Designing a minibinder for DNA-3-methyladenine glycosylase I

The target is DNA-3-methyladenine glycosylase I from Gleimia hominis.

Target sequence: MPQALLTGQLPSLPSWAAHNAQTRDYYFKEWGRAQFVERALFETLCLLIFQCGMRWSTILSKRPHLREVFMGFNPEWVAQLGPVDVNRILEDPKVIRNRRKIEAIIANARATVQLNADGYQLADLVWERLDHPQWDNEKTLRRLLQRMRAAGYKHVGPKLLSSYLQAVGVNTAQSPGPLQAELMSHTRAV

Starting binder sequence: MSERARRRAERRLVRVYKYLVRQFRRAGLYSESVREELRAEFLRHAEELGIPDPDEVLLEFFRERR

Co-folded model of the target and the binder:
Amino acid sequence: MPQALLTGQLPSLPSWAAHNAQTRDYYFKEWGRAQFVERALFETLCLLIFQCGMRWSTILSKRPHLREVFMGFNPEWVAQLGPVDVNRILEDPKVIRNRRKIEAIIANARATVQLNADGYQLADLVWERLDHPQWDNEKTLRRLLQRMRAAGYKHVGPKLLSSYLQAVGVNTAQSPGPLQAELMSHTRAV
Amino acid sequence: MSERARRRAERRLVRVYKYLVRQFRRAGLYSESVREELRAEFLRHAEELGIPDPDEVLLEFFRERR
Repeated sequence: MPQALLTGQLPSLPSWAAHNAQTRDYYFKEWGRAQFVERALFETLCLLIFQCGMRWSTILSKRPHLREVFMGFNPEWVAQLGPVDVNRILEDPKVIRNRRKIEAIIANARATVQLNADGYQLADLVWERLDHPQWDNEKTLRRLLQRMRAAGYKHVGPKLLSSYLQAVGVNTAQSPGPLQAELMSHTRAV
Repeated sequence: MSERARRRAERRLVRVYKYLVRQFRRAGLYSESVREELRAEFLRHAEELGIPDPDEVLLEFFRERR
């Protein structure tokens, strides 16, 4: 039940979401909304990898440029990037110049392409949990983490994965997240 | 996307939105405007996923079919 968000309580935002208008818009328009399309799921994973140790305001301000550099976060195109491309990207001051993160994004694109070749989608991994609704899910999170690592995903730890499930709408099954608050706001012309 | 993958994607989409509709109903917040927004969002996802006949799938869970 999305009670906190349905009450229109903007002050109950996570501190990162309240930072500025851009972070607030991301929180209400994208964060926690269900994502099923491969490119959207992959982009959100990439943004969270970049966001590790940084403010969301920084990542969101760079997002249009990150989309250009990483070709719209199309996994098939990102998977083709090699060491020469990594070095070129590291020279771009508008990117987050972290070699490990950039290499992880490329490895994760390759993992996604391989998953697709095996007949599965990233959504199949991410949304499997919904078949078995859970109250407190350390065990379910650990199982998903093991599956993602076995599929070749890099730079994905328990904390990042927990945030990822919130961001793409999986962990909003009990509280559908900002989508419902946005629908309430929109209905009232707020 | 293979036919099997498409069927999995369809089942997933229906399950998620059926759950959301039930949660809004239980909370007493399932107004016509909420239904319209959820329906529009469902249809957009279905189109992006290449799911055939999304209107029939949508009508099924909005009509509480058994």

Every structure and binding outcome here is a computational prediction, and none comes from an assay.

Q: True or false: R12T, in the binder's first helix, would boost predicted affinity for the target.

A: False; predicted affinity goes down. R12 lies against target F36, A123, D124 and W127 and forms a salt bridge with D124. With threonine, the binder cannot be placed reliably. A short, neutral side chain probably supplies neither arginine's reach nor its charge. The starting design remains the parent sequence.

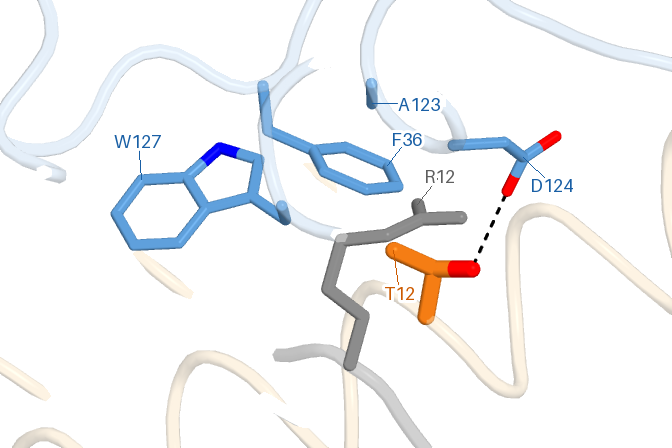
R12T near target F36, A123, D124 and W127, with the old side chain gray, the new one orange and target residues blue. Dashes in these pictures mark polar contacts in a single prediction; a bond that most other predictions lack is treated as absent in the text.

Q: Is predicted binding better after R8Q, R12A, Y19W and L20F, or not?

A: Not. It is far worse, and the variant is dropped. In the parent sequence, R8 hydrogen-bonds to the backbone of target G119, and both arginines pair with target D124. Y19 rests on target A173, while L20 grazes Q180. The variant has no dependable pose. Removing both positive partners of D124 is a plausible cause, though no substitution is tested alone.

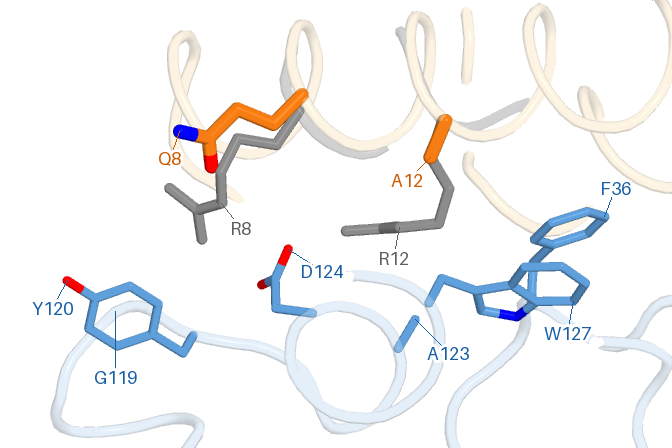
R8Q and R12A, laid onto the earlier pose, near target G119, D124 and W127.

Q: Does H45N, in the second helix, strengthen the binder's modelled binding?

A: Yes, it strengthens predicted binding. Asparagine keeps histidine's contact with target F36 but gives up a hydrogen bond to the backbone of target A34. The binder shifts, bringing its M1 against target Q121 and ending a close approach between its R44 and target R33. Relief of that repulsion between positive charges may contribute. This variant becomes the parent sequence.

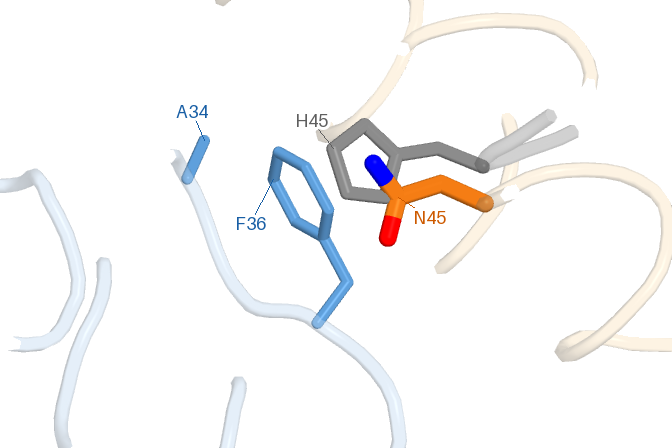
H45N beside target A34 and F36.

Q: Does L13E cost us anything in predicted binding?

A: Yes, a great deal of predicted binding is lost. L13, in the first helix, sits against target F36, and glutamate leaves the binder's position uncertain. Pressing a charge against an aromatic ring likely costs favorable contact with water while sacrificing hydrophobic packing. L13 stays.

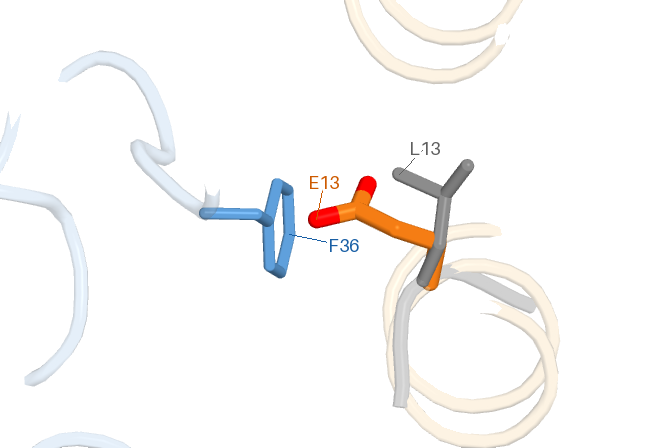
L13E, laid onto the earlier pose, beside target F36.

Q: Hypothetically, would F24A, L29A and E37A make this binder worse or better in the model?

A: Far worse, by prediction. F24, late in the first helix, covers target L179 and L183, and L29, in the following loop, meets target H186. E37, in the second helix, pairs with target R33 and touches L179. The alanines retain almost none of this, and the binder moves. Stripping so much from one patch probably explains the loss, though the individual shares are unknown. None is kept.

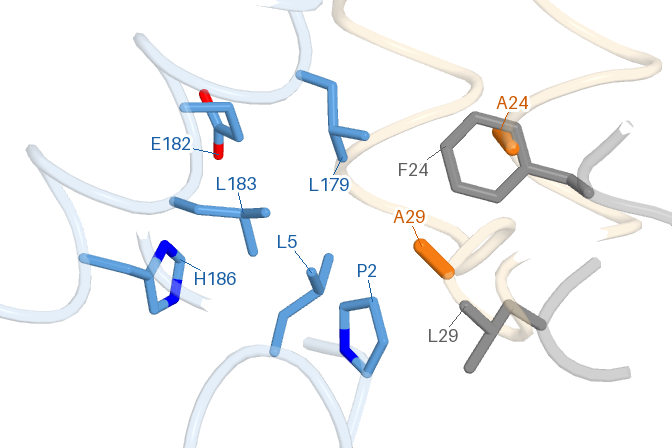
L29A and F24A near target L179, L183 and H186.

Q: Do R8H, L29H, V34W and N45T make this binder stickier in the model?

A: No, it is predicted to be much less sticky. The original residues contact separate parts of the target: R8 at G119 and D124, L29 at H186, V34 at L179 and N45 at F36. No trustworthy arrangement emerges for the variant. Histidine is shorter than arginine and mostly neutral, and tryptophan may crowd valine's space, but neither can be singled out. The parent sequence stands.

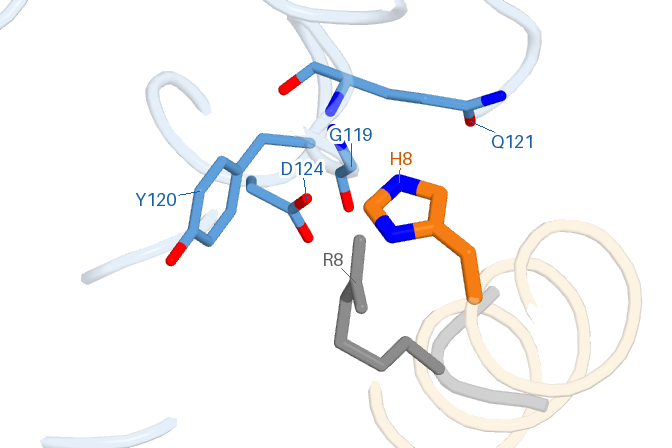
R8H near target G119, Y120, Q121 and D124.

Q: True or false: R8F, L20M, A27K and S33A would boost computed affinity.

A: False; computed affinity falls sharply, and the variant is discarded. Its placement is too uncertain to describe. Beforehand, L20 only brushes target Q180, A27 skims target L183 and T187, and S33 has no lasting contact. R8 has the most to lose, since phenylalanine can reproduce neither its salt bridge nor its side-chain hydrogen bond, but its role is not isolated.

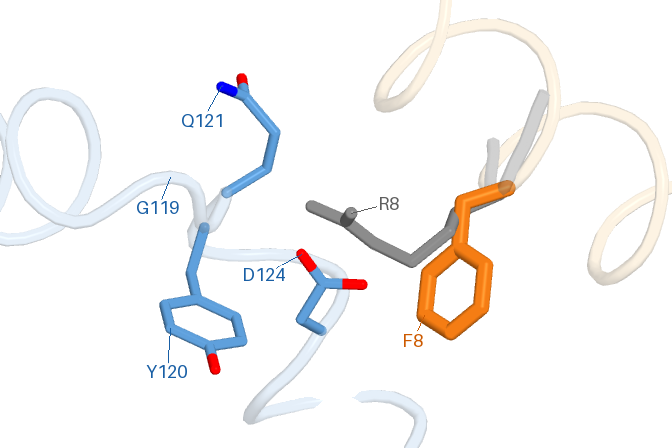
R8F, laid onto the earlier pose, near target G119 and D124.

Q: Is modelled binding better after M1R, or not?

A: Not. Modelled binding is worse. At the binder's N-terminus, methionine leans on target Q121, whereas arginine finds no consistent partner and the pose changes. This suggests that even a terminal contact can help position the binder. M1 is retained.

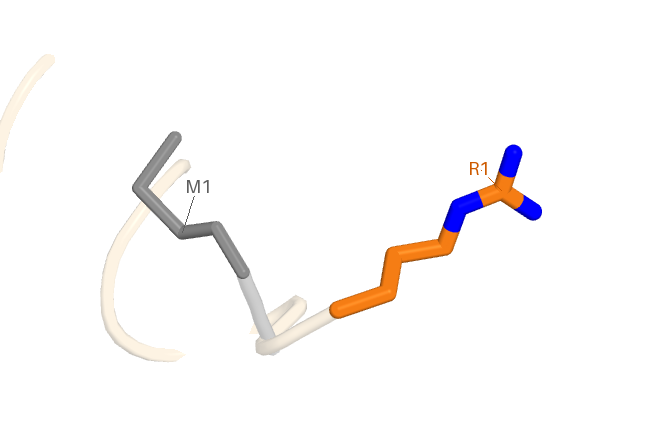
M1R, with the old binder laid onto the new pose and no target residue close enough to draw.

Q: Does F24Y strengthen predicted binding?

A: No, predicted binding stays about the same. Phenylalanine contacts target L179 and L183. In a shifted pose, tyrosine contacts target Q174, P178 and L179 and hydrogen-bonds to the backbone of S175. Binder V34 and E37 also reach target P178, but M1, R8 and L29 lose their contacts with target Q121, G119 and H186, and binder R44 again nears target R33. Gains and losses appear to cancel, so F24 stays.

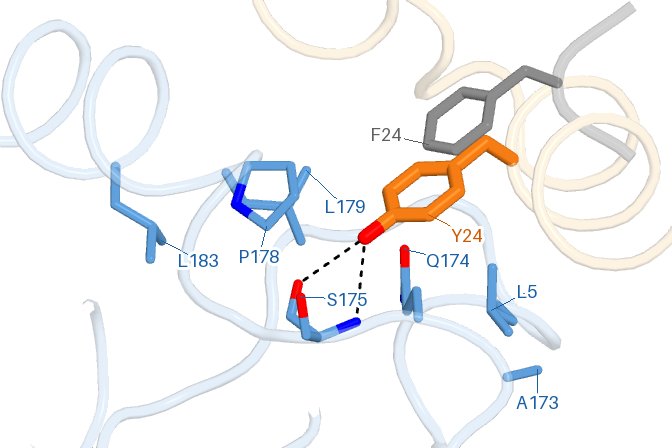
F24Y among target Q174, S175, P178, L179 and L183.

Q: Do R12F, F24V and E41W cost us anything in computed binding?

A: Yes, the computed loss is large. F12 still lies against target W127 and L130 but cannot form the salt bridge with D124. V24 leaves target L179 and L183 and merely grazes P178. In the second helix, W41 trades a salt bridge with target R33 for packing on A34 and F36. The binder moves, and the added aromatic contacts apparently fail to compensate. The parent sequence is unchanged.

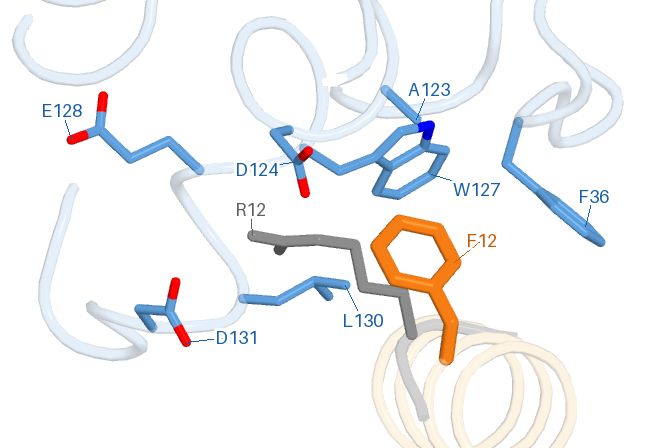
R12F near target F36, D124, W127 and L130.

Q: Hypothetically, would L13V, Q23E and L29P make predicted binding worse or better?

A: Much worse, in the prediction. V13 still touches target F36, but E23 loses glutamine's contact with target L183, and P29 meets target T187 instead of H186. As the binder shifts, R8 loses its hydrogen bond to target G119 and R12 leaves target W127. A charge near leucine or a proline-stiffened loop could each disturb the fit. All three are set aside.

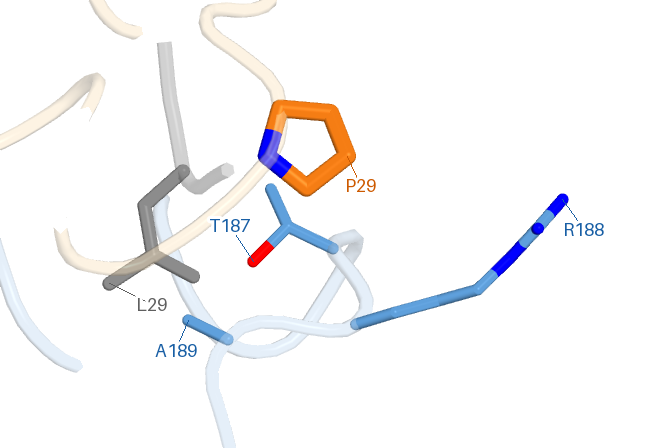
L29P near target T187, R188 and A189, with the old binder laid onto the new pose.

Q: Do L20M, Q23S and L29A make this binder stickier in the model?

A: Yes, it is predicted to be stickier. S23 and A29 preserve the contacts with target L183 and H186 using smaller side chains. Position 20 remains marginal, brushing target A34 instead of Q180. The smaller residues may fit more comfortably, but the contacts do not clearly explain the gain. L20M and L29A both appeared in earlier losing variants, so a poor combination need not condemn each member. This becomes the parent sequence.

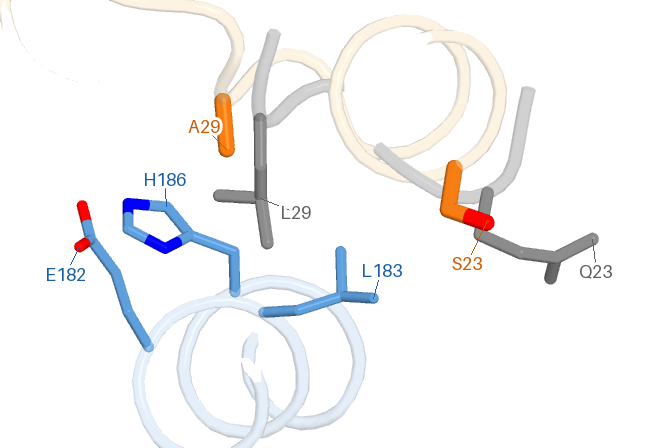
L29A and Q23S beside target E182, L183 and H186.

Q: True or false: R15M, E37G and E41D would boost predicted affinity.

A: False; predicted affinity drops. R15, in the first helix, rests on target L130, hydrogen-bonds to its backbone and pairs with target D131, while methionine only skims L130. G37 gives up contacts with target R33 and L179, and glycine may also loosen the helix. D41 keeps the salt bridge to R33 but loses the packing against it. Any of these could contribute, and none is carried forward.

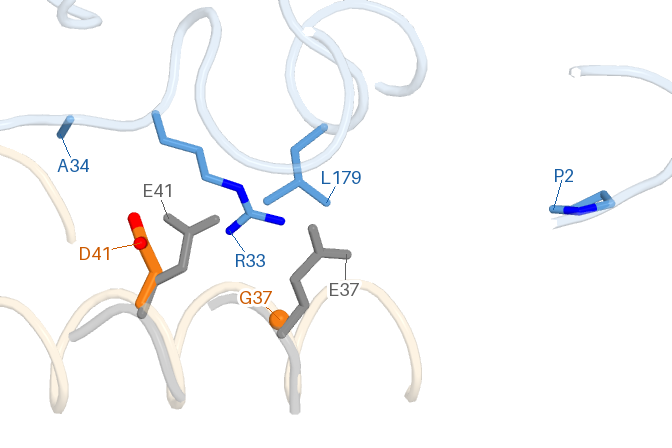
E37G and E41D near target R33, A34 and L179.

Q: Is computed binding better after V34A, or not?

A: Not. Computed binding is far worse. In this parent sequence, V34 of the second helix makes only glancing contact with target E182, and alanine makes none that persists. Binder Y19 gains contact with target L130. These small differences do not explain so large a drop, though valine might support the binder's own shape. V34 stays.

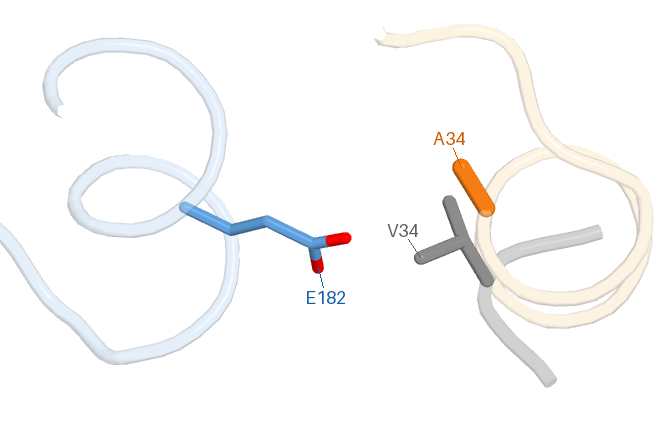
V34A beside target E182.

Q: Does F24Y strengthen modelled binding in the current parent sequence?

A: No, modelled binding gets weaker. Tyrosine keeps phenylalanine's contacts with target L179 and L183 and adds a hydrogen bond to the L179 backbone. Elsewhere, R8 gains packing on target D124 and E41 loses packing on target R33. The contacts give no clear reason for the decline. In neither background does the hydroxyl bring a net predicted benefit, and F24 remains.

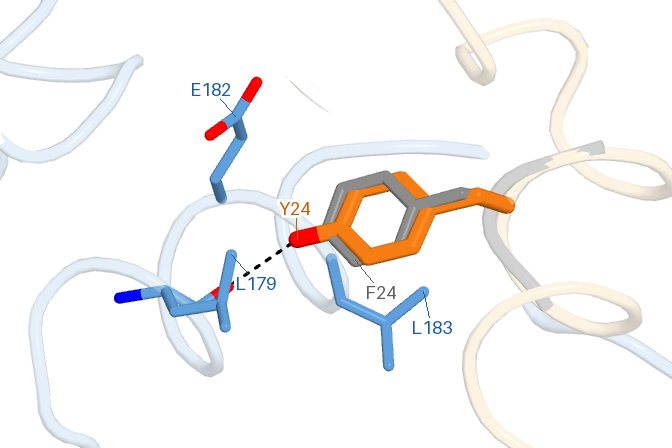
F24Y near target L179, E182 and L183.

Q: Do A5Q, E10R, Y19D and I51L cost us anything in predicted binding?

A: No, the variant gains predicted binding. Early in the first helix, A5 only brushes target Q121, while the longer glutamine also lightly reaches N116, G119 and Y120. Positions 10 and 19 in that helix and loop position 51 make no stable target contact before or after. The benefit could come from glutamine's reach or from effects within the binder, and the contacts cannot tell us which. All four enter the parent sequence.

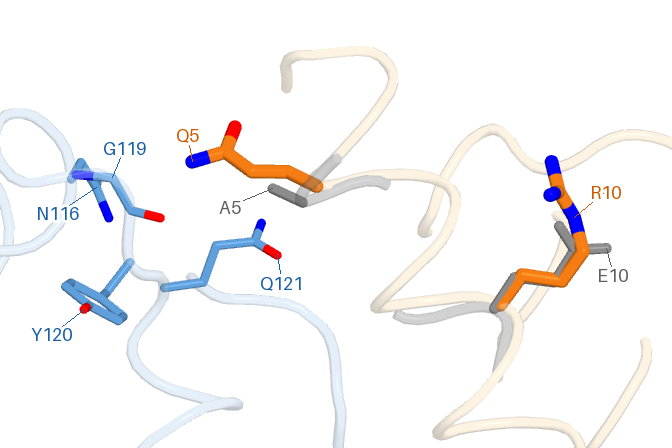
A5Q and E10R, shown with target N116, G119, Y120 and Q121.

Q: Hypothetically, would F24V, A29E, E37A and N45D make this binder worse or better in the model?

A: Far worse, as computed. V24 loses target L179 and L183, E29 loses H186, and A37 loses R33 and L179, although D45 still touches target F36. The binder shifts, and its S23 also leaves L183. As in the earlier variant that shrank both F24 and E37, losing hold of this patch is a likely cause. The parent sequence is kept.

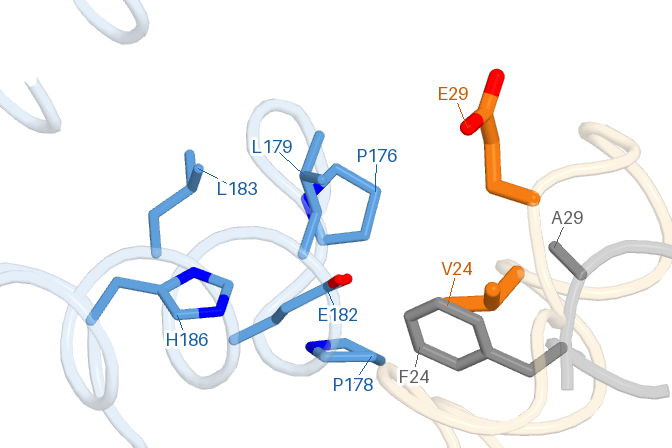
F24V and A29E near target P176, L179, L183 and H186.

The best design overall carries A5Q, E10R, Y19D, L20M, Q23S, L29A, H45N and I51L. It is predicted to bind far better than the starting design, with a confidently modelled interface.

Final binder sequence: MSERQRRRARRRLVRVYKDMVRSFRRAGAYSESVREELRAEFLRNAEELGLPDPDEVLLEFFRERR

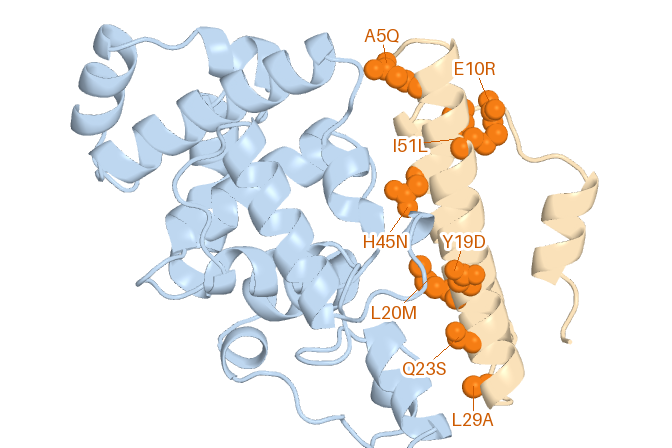
The final complex, with the target pale blue, the binder pale orange and side chains that differ from the start as orange spheres.

Q: What does this target want from a binder?

A: The predictions favor hydrophobic packing flanked by complementary charges. Binder L13, V16, Y17, N45 and L49 gather around target F36, with V16 also reaching W127 and L130. Long, positive side chains suit positions 8, 12 and 15: R8 and R12 pair with target D124, while R12 and R15 also lie against L130. Glutamates at binder positions 37 and 41 answer target R33.

Along target L179, L183 and H186, the predictions favor phenylalanine at binder position 24 and accommodate small residues at 23 and 29. They also favor asparagine over histidine at 45, and keeping M1 and V34 despite their modest contacts.

They argue against a charge at binder position 13 and against shortening R12 or V34. Less directly, from combined substitutions, they warn against replacing R8 or shrinking F24 and E37. An extra hydrogen bond, as tyrosine offers at 24, is no guarantee of better predicted binding.